# Substitutions in a nanobody designed against ZapA

The target, cell division protein ZapA from Thiofilum (possibly one domain of it): MDNSINPVKVRILDKEFIIACPDGQQVALIDAAKRVDGEMRRLRDGGKIMGIDRIAIVVALNLAHELRNLQQSTVLSTDEHALHEQLQHLQDKLDWLLSQYNKNLPNTSS

The starting nanobody: EVQLVESGGGLVQAGDSLRLSCTASGRTLSTEIVAWFRQAPGKEREFVSVIREKSGFTDYADSVRGRFSISADSAKNTVYLQMNSLKPEDTAVYYCAVLKSDFLFGVIYPGGDYHWGQGTQVTVSS

Folding the sequences together gives this model.
């Protein structure tokens, strides 16, 4: 598992690439290569983009955009650090509410 | 720190054979991705062959497939490139390279991040 990197051959736009792949990630790599190949073929077959380098840039931009949208739609995890941040946010809201409440009360202890 | 030393280059005639060696210190080659690249005068460095002995993986550029054979001797921490049926087009400086492992996925190509040897000259006269 750890310390292993394996070369894996993938095919994208009828060209073969040898990819250094961490052990246990071969299926993920093959699936990613199929996705990239499919996106690149769609753009090439659409006829407006010339050159494999430009097609690759457009695919990368589209994938980066998809990743950004997925990250923005992800609900915070239930792990402890995410819960701690939510609690801090609630504490800030409570402090604000308390400051508004105290503005309307005369201080009897002064 | 890894150090790579190539040897076995020389001047030969078309049709001859040579065996290049790449011996490492500071790293065990049998668990690494080890590649041979070459650079002819006035041309860009190009991929020749790759091995990872532990996984049994080997591959070759189409221009050398069937003529070149890559192998390893883990006891000597050495990778070999057997070059048969040499052609004048094979004239180049041949470099041994070990892939650095700092990336999630790395493409094996001349622009990758490697520890490089100093190279060995192979000249094939017509």
């Amino acid at each position: 598992m750890d310390n292993s990197i394996n070369p894996v051959k993938v095919r994208i736009l009828d060209k073969e690439f040898i990819i250094a792949c961490p052990d246990g990630q071969q299926v993920a790599l093959i699936d990613a290569a199929k996705r990239v190949d499919g996106e690149m073929r769609r753009l090439r077959d659409g006829g407006k983009i010339m050159g494999i380098d430009r097609i690759a840039i457009v695919v990368a931009l589209n994938l980066a955009h998809e990743l950004r949208n997925l990250q923005q739609s992800t609900v915070l995890s239930t792990d402890e650090h995410a819960l701690h941040e939510q609690l801090q946010h609630l504490q800030d809201k409570l402090d604000w509410l308390l400051s508004q409440y105290n503005k309307n009360l005369p201080n009897t202890s002064s | 720190e890894v150090q790579l030393v190539e040897s076995g280059g020389g001047l030969v005639q078309a049709g001859d054979s040579l065996r290049l060696s790449c011996t490492a210190s500071g790293r065990t080659l049998s668990t690494e991705i080890v590649a041979w690249f070459r650079q002819a005068p006035g041309k860009e460095r190009e991929f020749v062959s790759v091995i990872r002995e532990k996984s049994g993986f080997t591959d070759y550029a189409d221009s050398v497939r069937g003529r070149f054979s890559i192998s390893a001797d883990s006891a000597k921490n050495t990778v070999y490139l057997q070059m048969n049926s040499l052609k004048p087009e094979d004239t180049a400086v041949y470099y041994c390279a070990v892939l650095k492992s700092d990336f999630l996925f790395g493409v094996i190509y001349p622009g990758g991040d490697y520890h490089w040897g100093q190279g060995t000259q192979v000249t094939v006269s017509s």

The site centres on ZapA strand residues, including Ile5, Pro7, Lys9 and Ile18 through Pro22, with nearby loops and the helix residue Leu29. The nanobody's third binding loop, CDR3, pairs its backbone with target Ile18 and Ala20, while CDR1, CDR2 and the framework add side-chain contacts.

Nothing here has been assayed: all structures and effects on binding are model predictions. Residues are numbered sequentially along each chain, without an antibody numbering scheme. Every substitution is in the binder, and each mutant is built from and compared with the baseline, the best design so far.

## Leucine 104 to phenylalanine, glycine 106 to valine

Q: What does enlarging these two CDR3 residues do?

A: Predicted affinity increases, and the mutant becomes the baseline. Leu104 only grazes target Ala20 and Pro22, whereas Phe104 rests against Pro22 and Gln25. Val106 keeps the backbone hydrogen bond to target Ala20, and its branched side chain may favor the strand shape. Either substitution could be responsible.

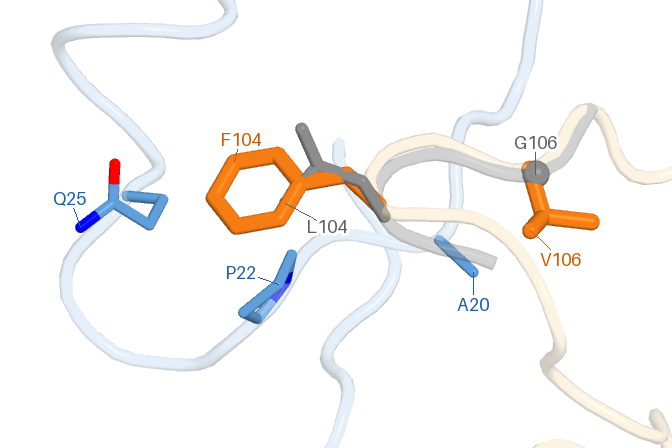
Leucine 104 to phenylalanine and glycine 106 to valine, with old side chains gray, new ones orange, and target Ala20, Pro22 and Gln25 blue. The close-ups each come from a single predicted structure, whose polar contacts are dashed; some don't hold up in repeat predictions, and the text doesn't count them.

## Serine 101 to glutamate, isoleucine 108 to valine

Q: How does CDR3 fare with an added charge and a shorter hydrophobic side chain?

A: The mutant ranks far lower and cannot be placed reliably on ZapA. In the baseline, Ser101 brushes target Ile5, and Ile108 meets target Ile18 through both backbone and side chain. Reduced packing or a charge beside a nonpolar residue could explain the drop.

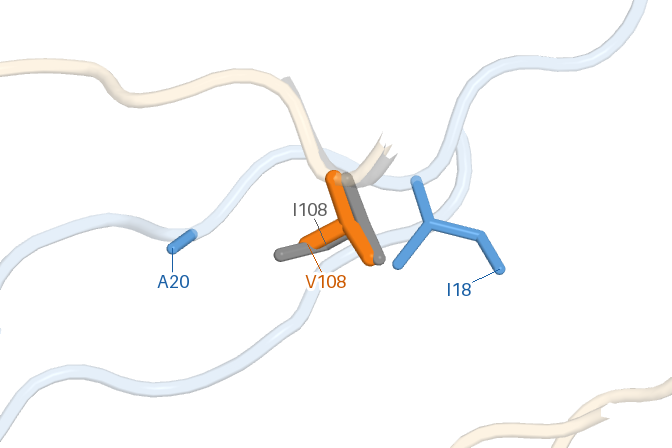
Isoleucine 108 to valine, overlaid on the earlier pose, with target Ile18 and Ala20.

## Valine 50 to lysine, serine 55 to asparagine, phenylalanine 104 to tyrosine

Q: What follows from new polar groups in CDR2 and CDR3?

A: Predicted binding is much weaker, with no dependable arrangement of the complex. Beforehand, Val50 lightly contacts target Ile18, Ser55 skims target Asn6 and Pro7, and Phe104 lies on target Pro22 and Gln25. Lysine beside hydrophobic Ile18 is a plausible culprit, but is not tested alone.

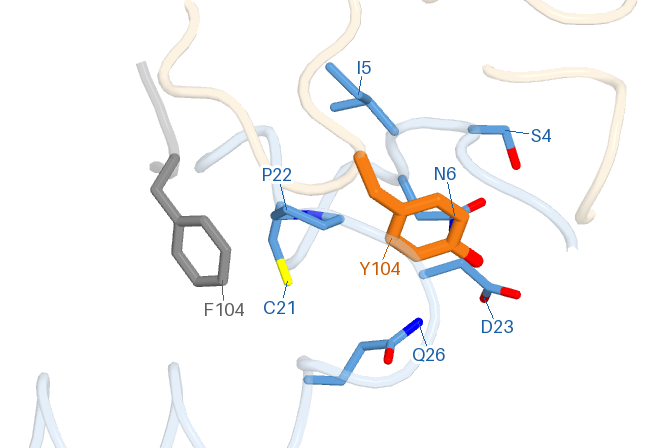
Phenylalanine 104 to tyrosine, overlaid on the earlier pose, with target residues including Cys21, Pro22 and Asp23.

## Phenylalanine 104 to leucine, isoleucine 108 to arginine

Q: What if CDR3 regains its leucine and takes on an arginine?

A: This pair comes out far behind in the prediction, and its binding geometry is uncertain. The starting design already accommodates Leu104 near target Pro22, so suspicion falls on Arg108, which puts a long, charged side chain where isoleucine nestles against target Ile18.

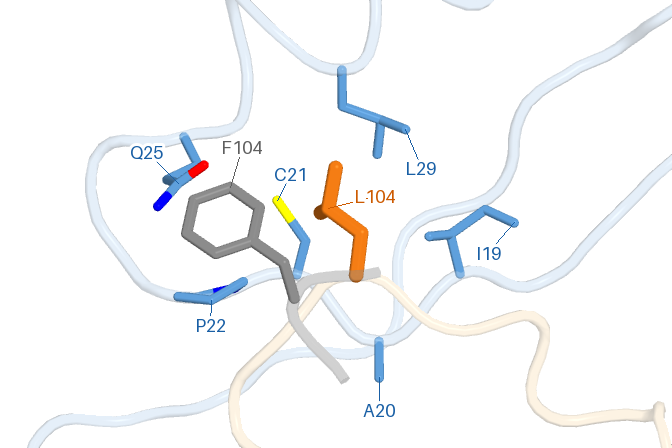
Phenylalanine 104 to leucine, with target Ile19 through Pro22, Gln25 and Leu29.

## Aspartate 59 to tyrosine, phenylalanine 105 to tyrosine

Q: How do tyrosines at these CDR2 and CDR3 positions compare?

A: The mutant ranks about the same, and the baseline stays. Tyr59 trades the salt bridge with target Lys9 for a hydrogen bond to Glu16, still touching Lys9 and Ile18. Tyr105 keeps target Ile19, Cys21 and Leu29 but loses Pro22.

Binder Phe47 also leaves target Ile18, binder Arg52 loses a hydrogen bond to target Ser4, and binder Arg65 no longer sits near the like charge of target Lys9. Gains and losses may cancel.

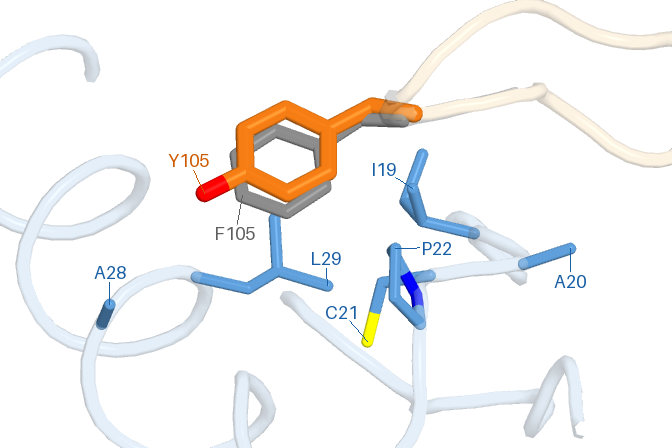
Phenylalanine 105 to tyrosine, with target Ile19 through Pro22, Ala28 and Leu29.

## Phenylalanine 57 to aspartate

Q: What happens when an acid replaces this CDR2 ring?

A: Predicted affinity decreases sharply. Phe57 lies against target Pro7 and Ile18, a nonpolar patch that offers a carboxylate little compensation for shedding water. That mismatch is a likely cause, although the mutant's own contacts are unresolved.

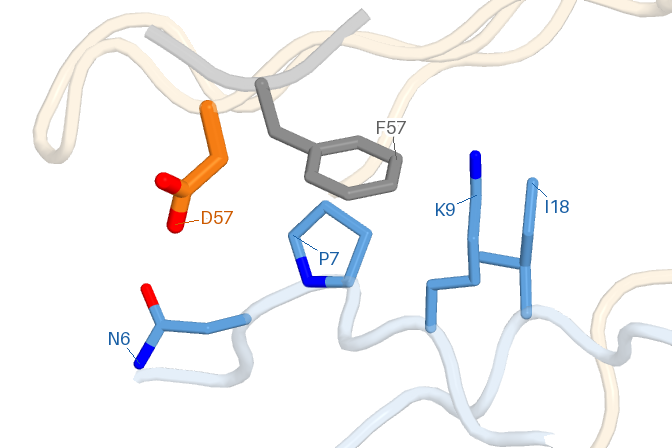
Phenylalanine 57 to aspartate, with target Asn6, Pro7, Lys9 and Ile18.

## Phenylalanine 57 to valine, aspartate 59 to serine

Q: What is the effect of two smaller CDR2 side chains?

A: Together they are predicted to be very harmful, and no clear binding mode emerges. Valine is hydrophobic but may be too short to cover target Pro7 and Ile18. Serine cannot reproduce Asp59's salt bridge with target Lys9, so both substitutions may contribute.

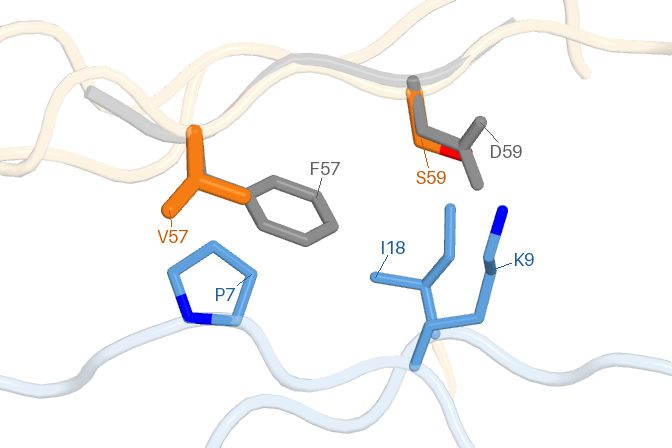
Phenylalanine 57 to valine and aspartate 59 to serine, overlaid on the earlier pose, with target Pro7, Lys9 and Ile18.

## Phenylalanine 57 to glycine

Q: What if this side chain is removed altogether?

A: The design ranks far lower, with no trustworthy placement. Glycine adds no charge, which suggests that losing the ring over target Pro7 and Ile18 is costly in itself. Extra backbone flexibility could add to the penalty.

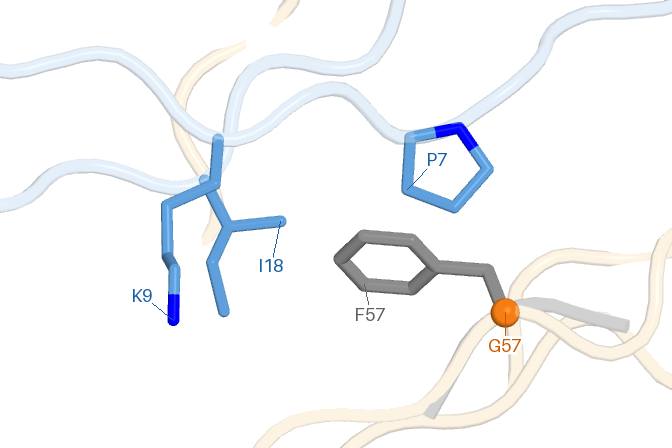
Phenylalanine 57 to glycine, overlaid on the earlier pose, with target Pro7, Lys9 and Ile18.

## Isoleucine 33 to valine, lysine 54 to glutamate

Q: How does a trim in CDR1 combine with a charge reversal in CDR2?

A: Predicted binding is weaker, and the new contacts are uncertain. Ile33 fits among target Ile5, Pro7 and Ala20, a space valine may fill less well. Lys54 has no consistent partner in this baseline, though reversing its charge could matter at a distance.

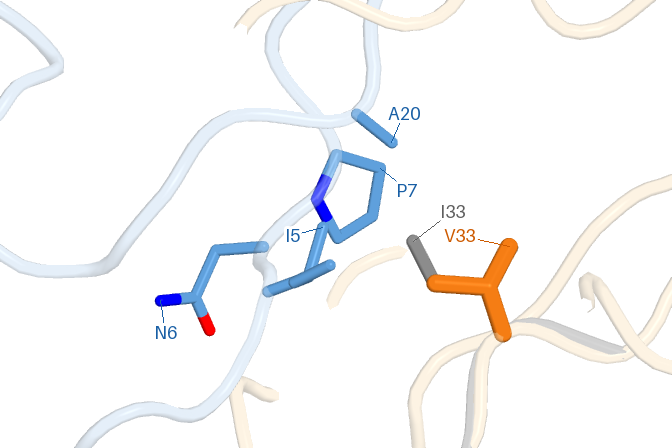
Isoleucine 33 to valine, overlaid on the earlier pose, with target Ile5, Asn6, Pro7 and Ala20.

## Phenylalanine 57 to glutamine

Q: How does a neutral, polar side chain do here?

A: It falls far behind in the prediction, without a reliable model of the complex. A flexible amide probably covers target Pro7 and Ile18 poorly. Taken with the aspartate, valine and glycine mutants, this suggests that the position needs a broad hydrophobic surface.

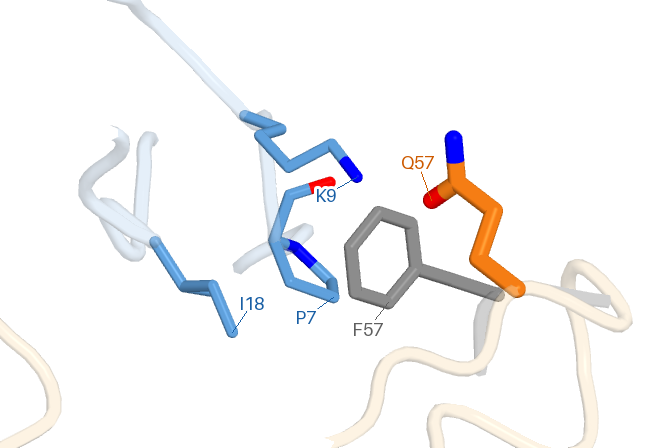
Phenylalanine 57 to glutamine, overlaid on the earlier pose, with target Pro7, Lys9 and Ile18.

## Serine 101 to proline

Q: What does proline do at this point in CDR3?

A: The substitution is predicted to be helpful and joins the baseline. Where serine hardly reaches target Ile5, proline settles against it. Its nonpolar ring suits that neighbor, and its restricted backbone may also steady the loop.

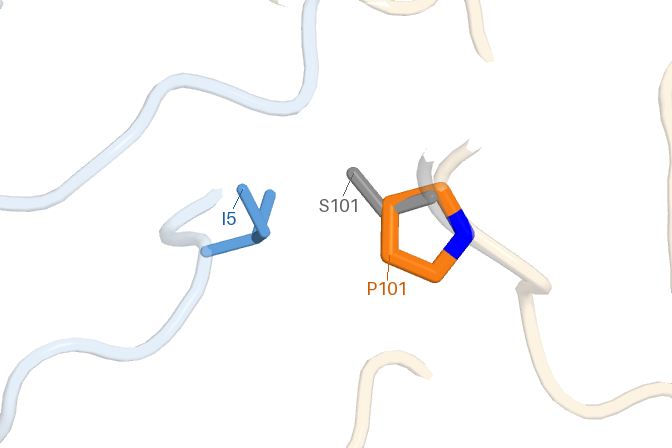
Serine 101 to proline, with the old binder overlaid on the new pose beside target Ile5.

## Proline 101 to isoleucine, phenylalanine 103 to lysine

Q: What comes of a branched side chain and a positive charge in CDR3?

A: Predicted affinity decreases. Ile101 still contacts target Ile5, and neither Phe103 nor Lys103 has a steady partner, so the contacts do not explain the result. The loss of proline's rigidity or the added charge might.

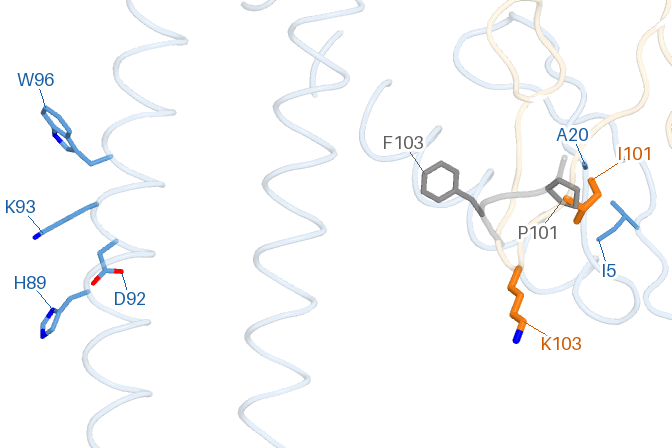
Proline 101 to isoleucine and phenylalanine 103 to lysine, with target Ile5, Ala20, His89, Asp92, Lys93 and Trp96.

## Isoleucine 51 to valine, phenylalanine 103 to aspartate

Q: What about a smaller residue in CDR2 and an acid in CDR3?

A: The mutant comes out ahead in the prediction, and both substitutions carry forward. Neither position touches ZapA consistently, before or after. Any effect is presumably indirect, perhaps through loop shape or overall charge, and cannot be assigned to one substitution.

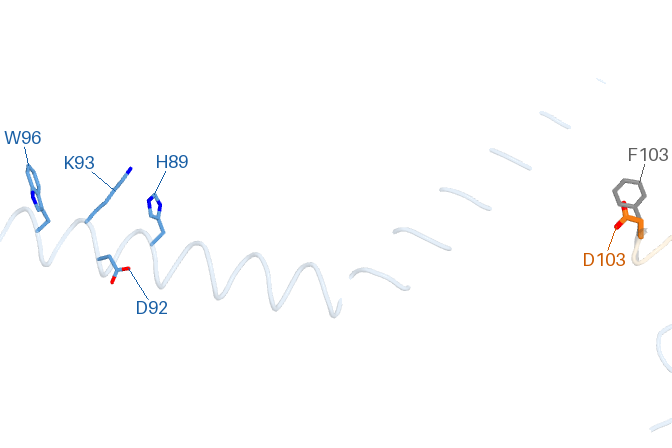
Phenylalanine 103 to aspartate, with target His89, Asp92, Lys93 and Trp96.

## Phenylalanine 104 to tryptophan, phenylalanine 105 to glycine

Q: What if one CDR3 ring grows while its neighbor disappears?

A: Predicted binding is far weaker, and the nanobody's position becomes uncertain. Glycine cannot cover the patch of target Ile19, Cys21, Pro22 and Leu29 that Phe105 occupies. This seems the likelier cause, though Trp104 might also fit poorly beside target Pro22 and Gln25.

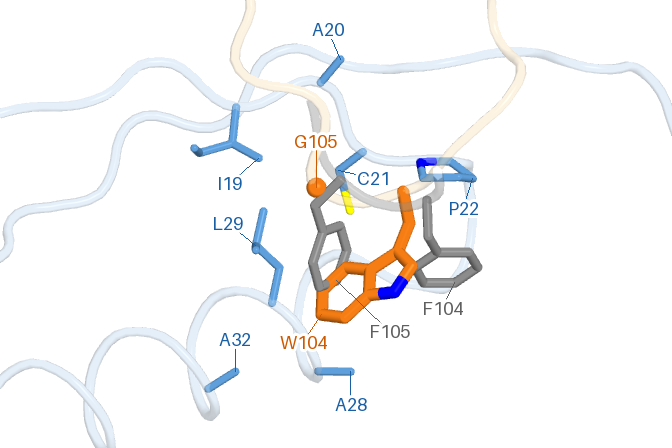
Phenylalanine 104 to tryptophan and phenylalanine 105 to glycine, with target residues including Ile19, Cys21, Pro22 and Leu29.

## Arginine 52 to glutamine, aspartate 103 to valine

Q: How does removing a charge from both CDR2 and CDR3 play out?

A: The mutant ranks lower. Gln52 keeps arginine's hydrogen bond to the target Ile5 backbone and its contact with Pro7, but loses the packing against Ile5 and Asn6 and the hydrogen bond to Asn6. Binder position 103 still has no regular partner. Either the lost contacts or the removal of Asp103 could matter.

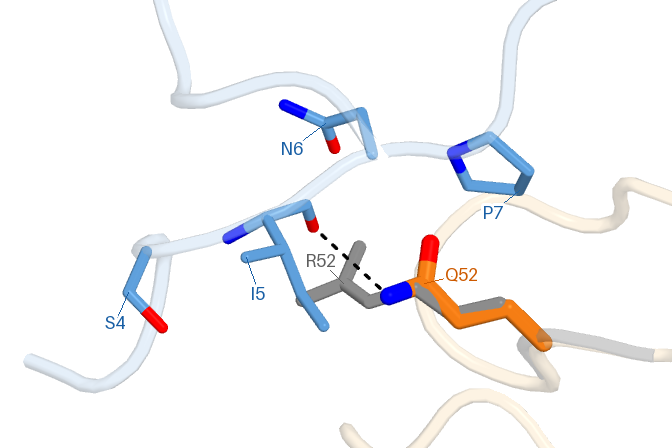
Arginine 52 to glutamine, with target Ser4 through Pro7.

## Aspartate 59 to glutamate, valine 106 to tryptophan

Q: What do a longer CDR2 acid and a larger CDR3 side chain bring?

A: Predicted affinity decreases greatly, leaving no credible docking geometry. In the baseline, Asp59 pairs with target Lys9 and touches Ile18, while Val106 bonds to the backbone of target Ala20. Tryptophan may crowd that strand pairing, or glutamate's extra length may misplace the salt bridge.

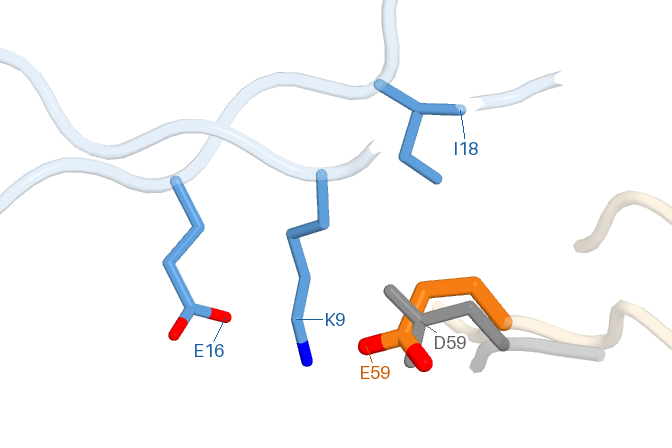
Aspartate 59 to glutamate, with target Lys9, Glu16 and Ile18.

## Arginine 52 to glycine, phenylalanine 104 to leucine, valine 107 to isoleucine

Q: What results from a glycine in CDR2 and two hydrophobic exchanges in CDR3?

A: This mutant ranks higher and becomes the baseline. Gly52 gives up arginine's hydrogen bonds and only brushes target Pro7. Leu104 keeps target Pro22 but loses Gln25, and Ile107, like valine, rests on target Ile19.

Elsewhere, binder Thr31 gains contact with target Ser4 and a backbone hydrogen bond with Ile5. Binder Ile33 reaches target Asn6, while binder Phe57 leaves target Ile18. Removing arginine may let CDR1 approach the strand, but no substitution here is tested alone.

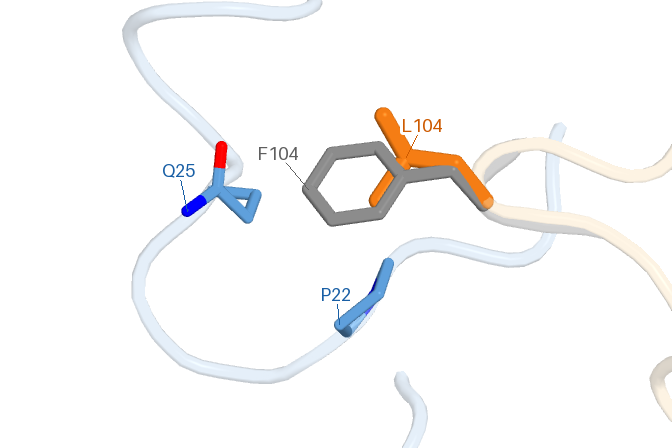
Phenylalanine 104 to leucine, with target Pro22 and Gln25.

## Valine 106 to threonine

Q: What does a hydroxyl change at this CDR3 position?

A: It is predicted to be harmless, ranking about level, and the baseline keeps valine. Both residues make the backbone hydrogen bond with target Ala20. Their similar branched shapes suit a strand, which may matter more here than polarity.

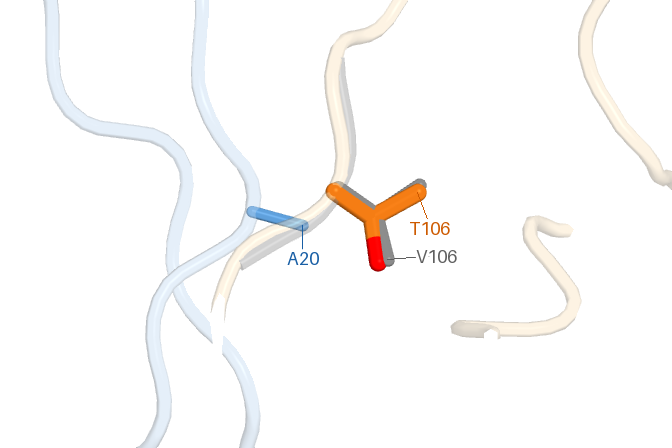
Valine 106 to threonine, with target Ala20.

## The resulting design

The best design overall: EVQLVESGGGLVQAGDSLRLSCTASGRTLSTEIVAWFRQAPGKEREFVSVVGEKSGFTDYADSVRGRFSISADSAKNTVYLQMNSLKPEDTAVYYCAVLKPDDLFVIIYPGGDYHWGQGTQVTVSS

It carries Val51, Gly52, Pro101, Asp103, Val106 and Ile107, with position 104 back at leucine. It ranks far higher than the starting nanobody, although confidence in its predicted interface is only moderate.

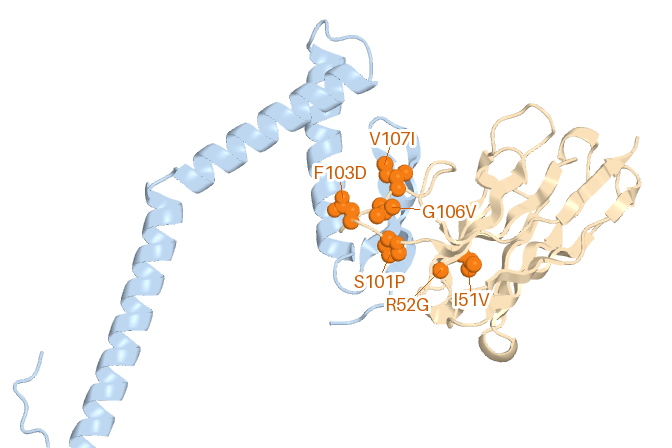
The whole complex, with ZapA pale blue, the nanobody pale orange, and side chains that differ from the start as orange spheres.

## What ZapA wants from a binder

The predictions favor backbone pairing supported by hydrophobic packing. Binder Thr31, Val106 and Ile108 hydrogen-bond to the backbones of target Ile5, Ala20 and Ile18, respectively, and position 106 accepts either valine or threonine.

The clearest side-chain preferences, each supported by single substitutions, are for binder Phe57 over target Pro7 and binder Pro101 against target Ile5. Combined substitutions more tentatively favor an aromatic ring at binder position 105 and isoleucines at 33 and 108. Leucine or phenylalanine can serve at 104, and arginine at 52 appears dispensable. In the final model, binder Asp59 forms a salt bridge with target Lys9, though tyrosine seems tolerated in its place, and binder Lys54 pairs with target Asp2 and Asp23.

The predictions argue against small or polar replacements for binder Phe57. Less certainly, they disfavor stripping the ring from 105, adding great bulk at 106, and placing charges at 50, 101 or 108, which face the target's isoleucines.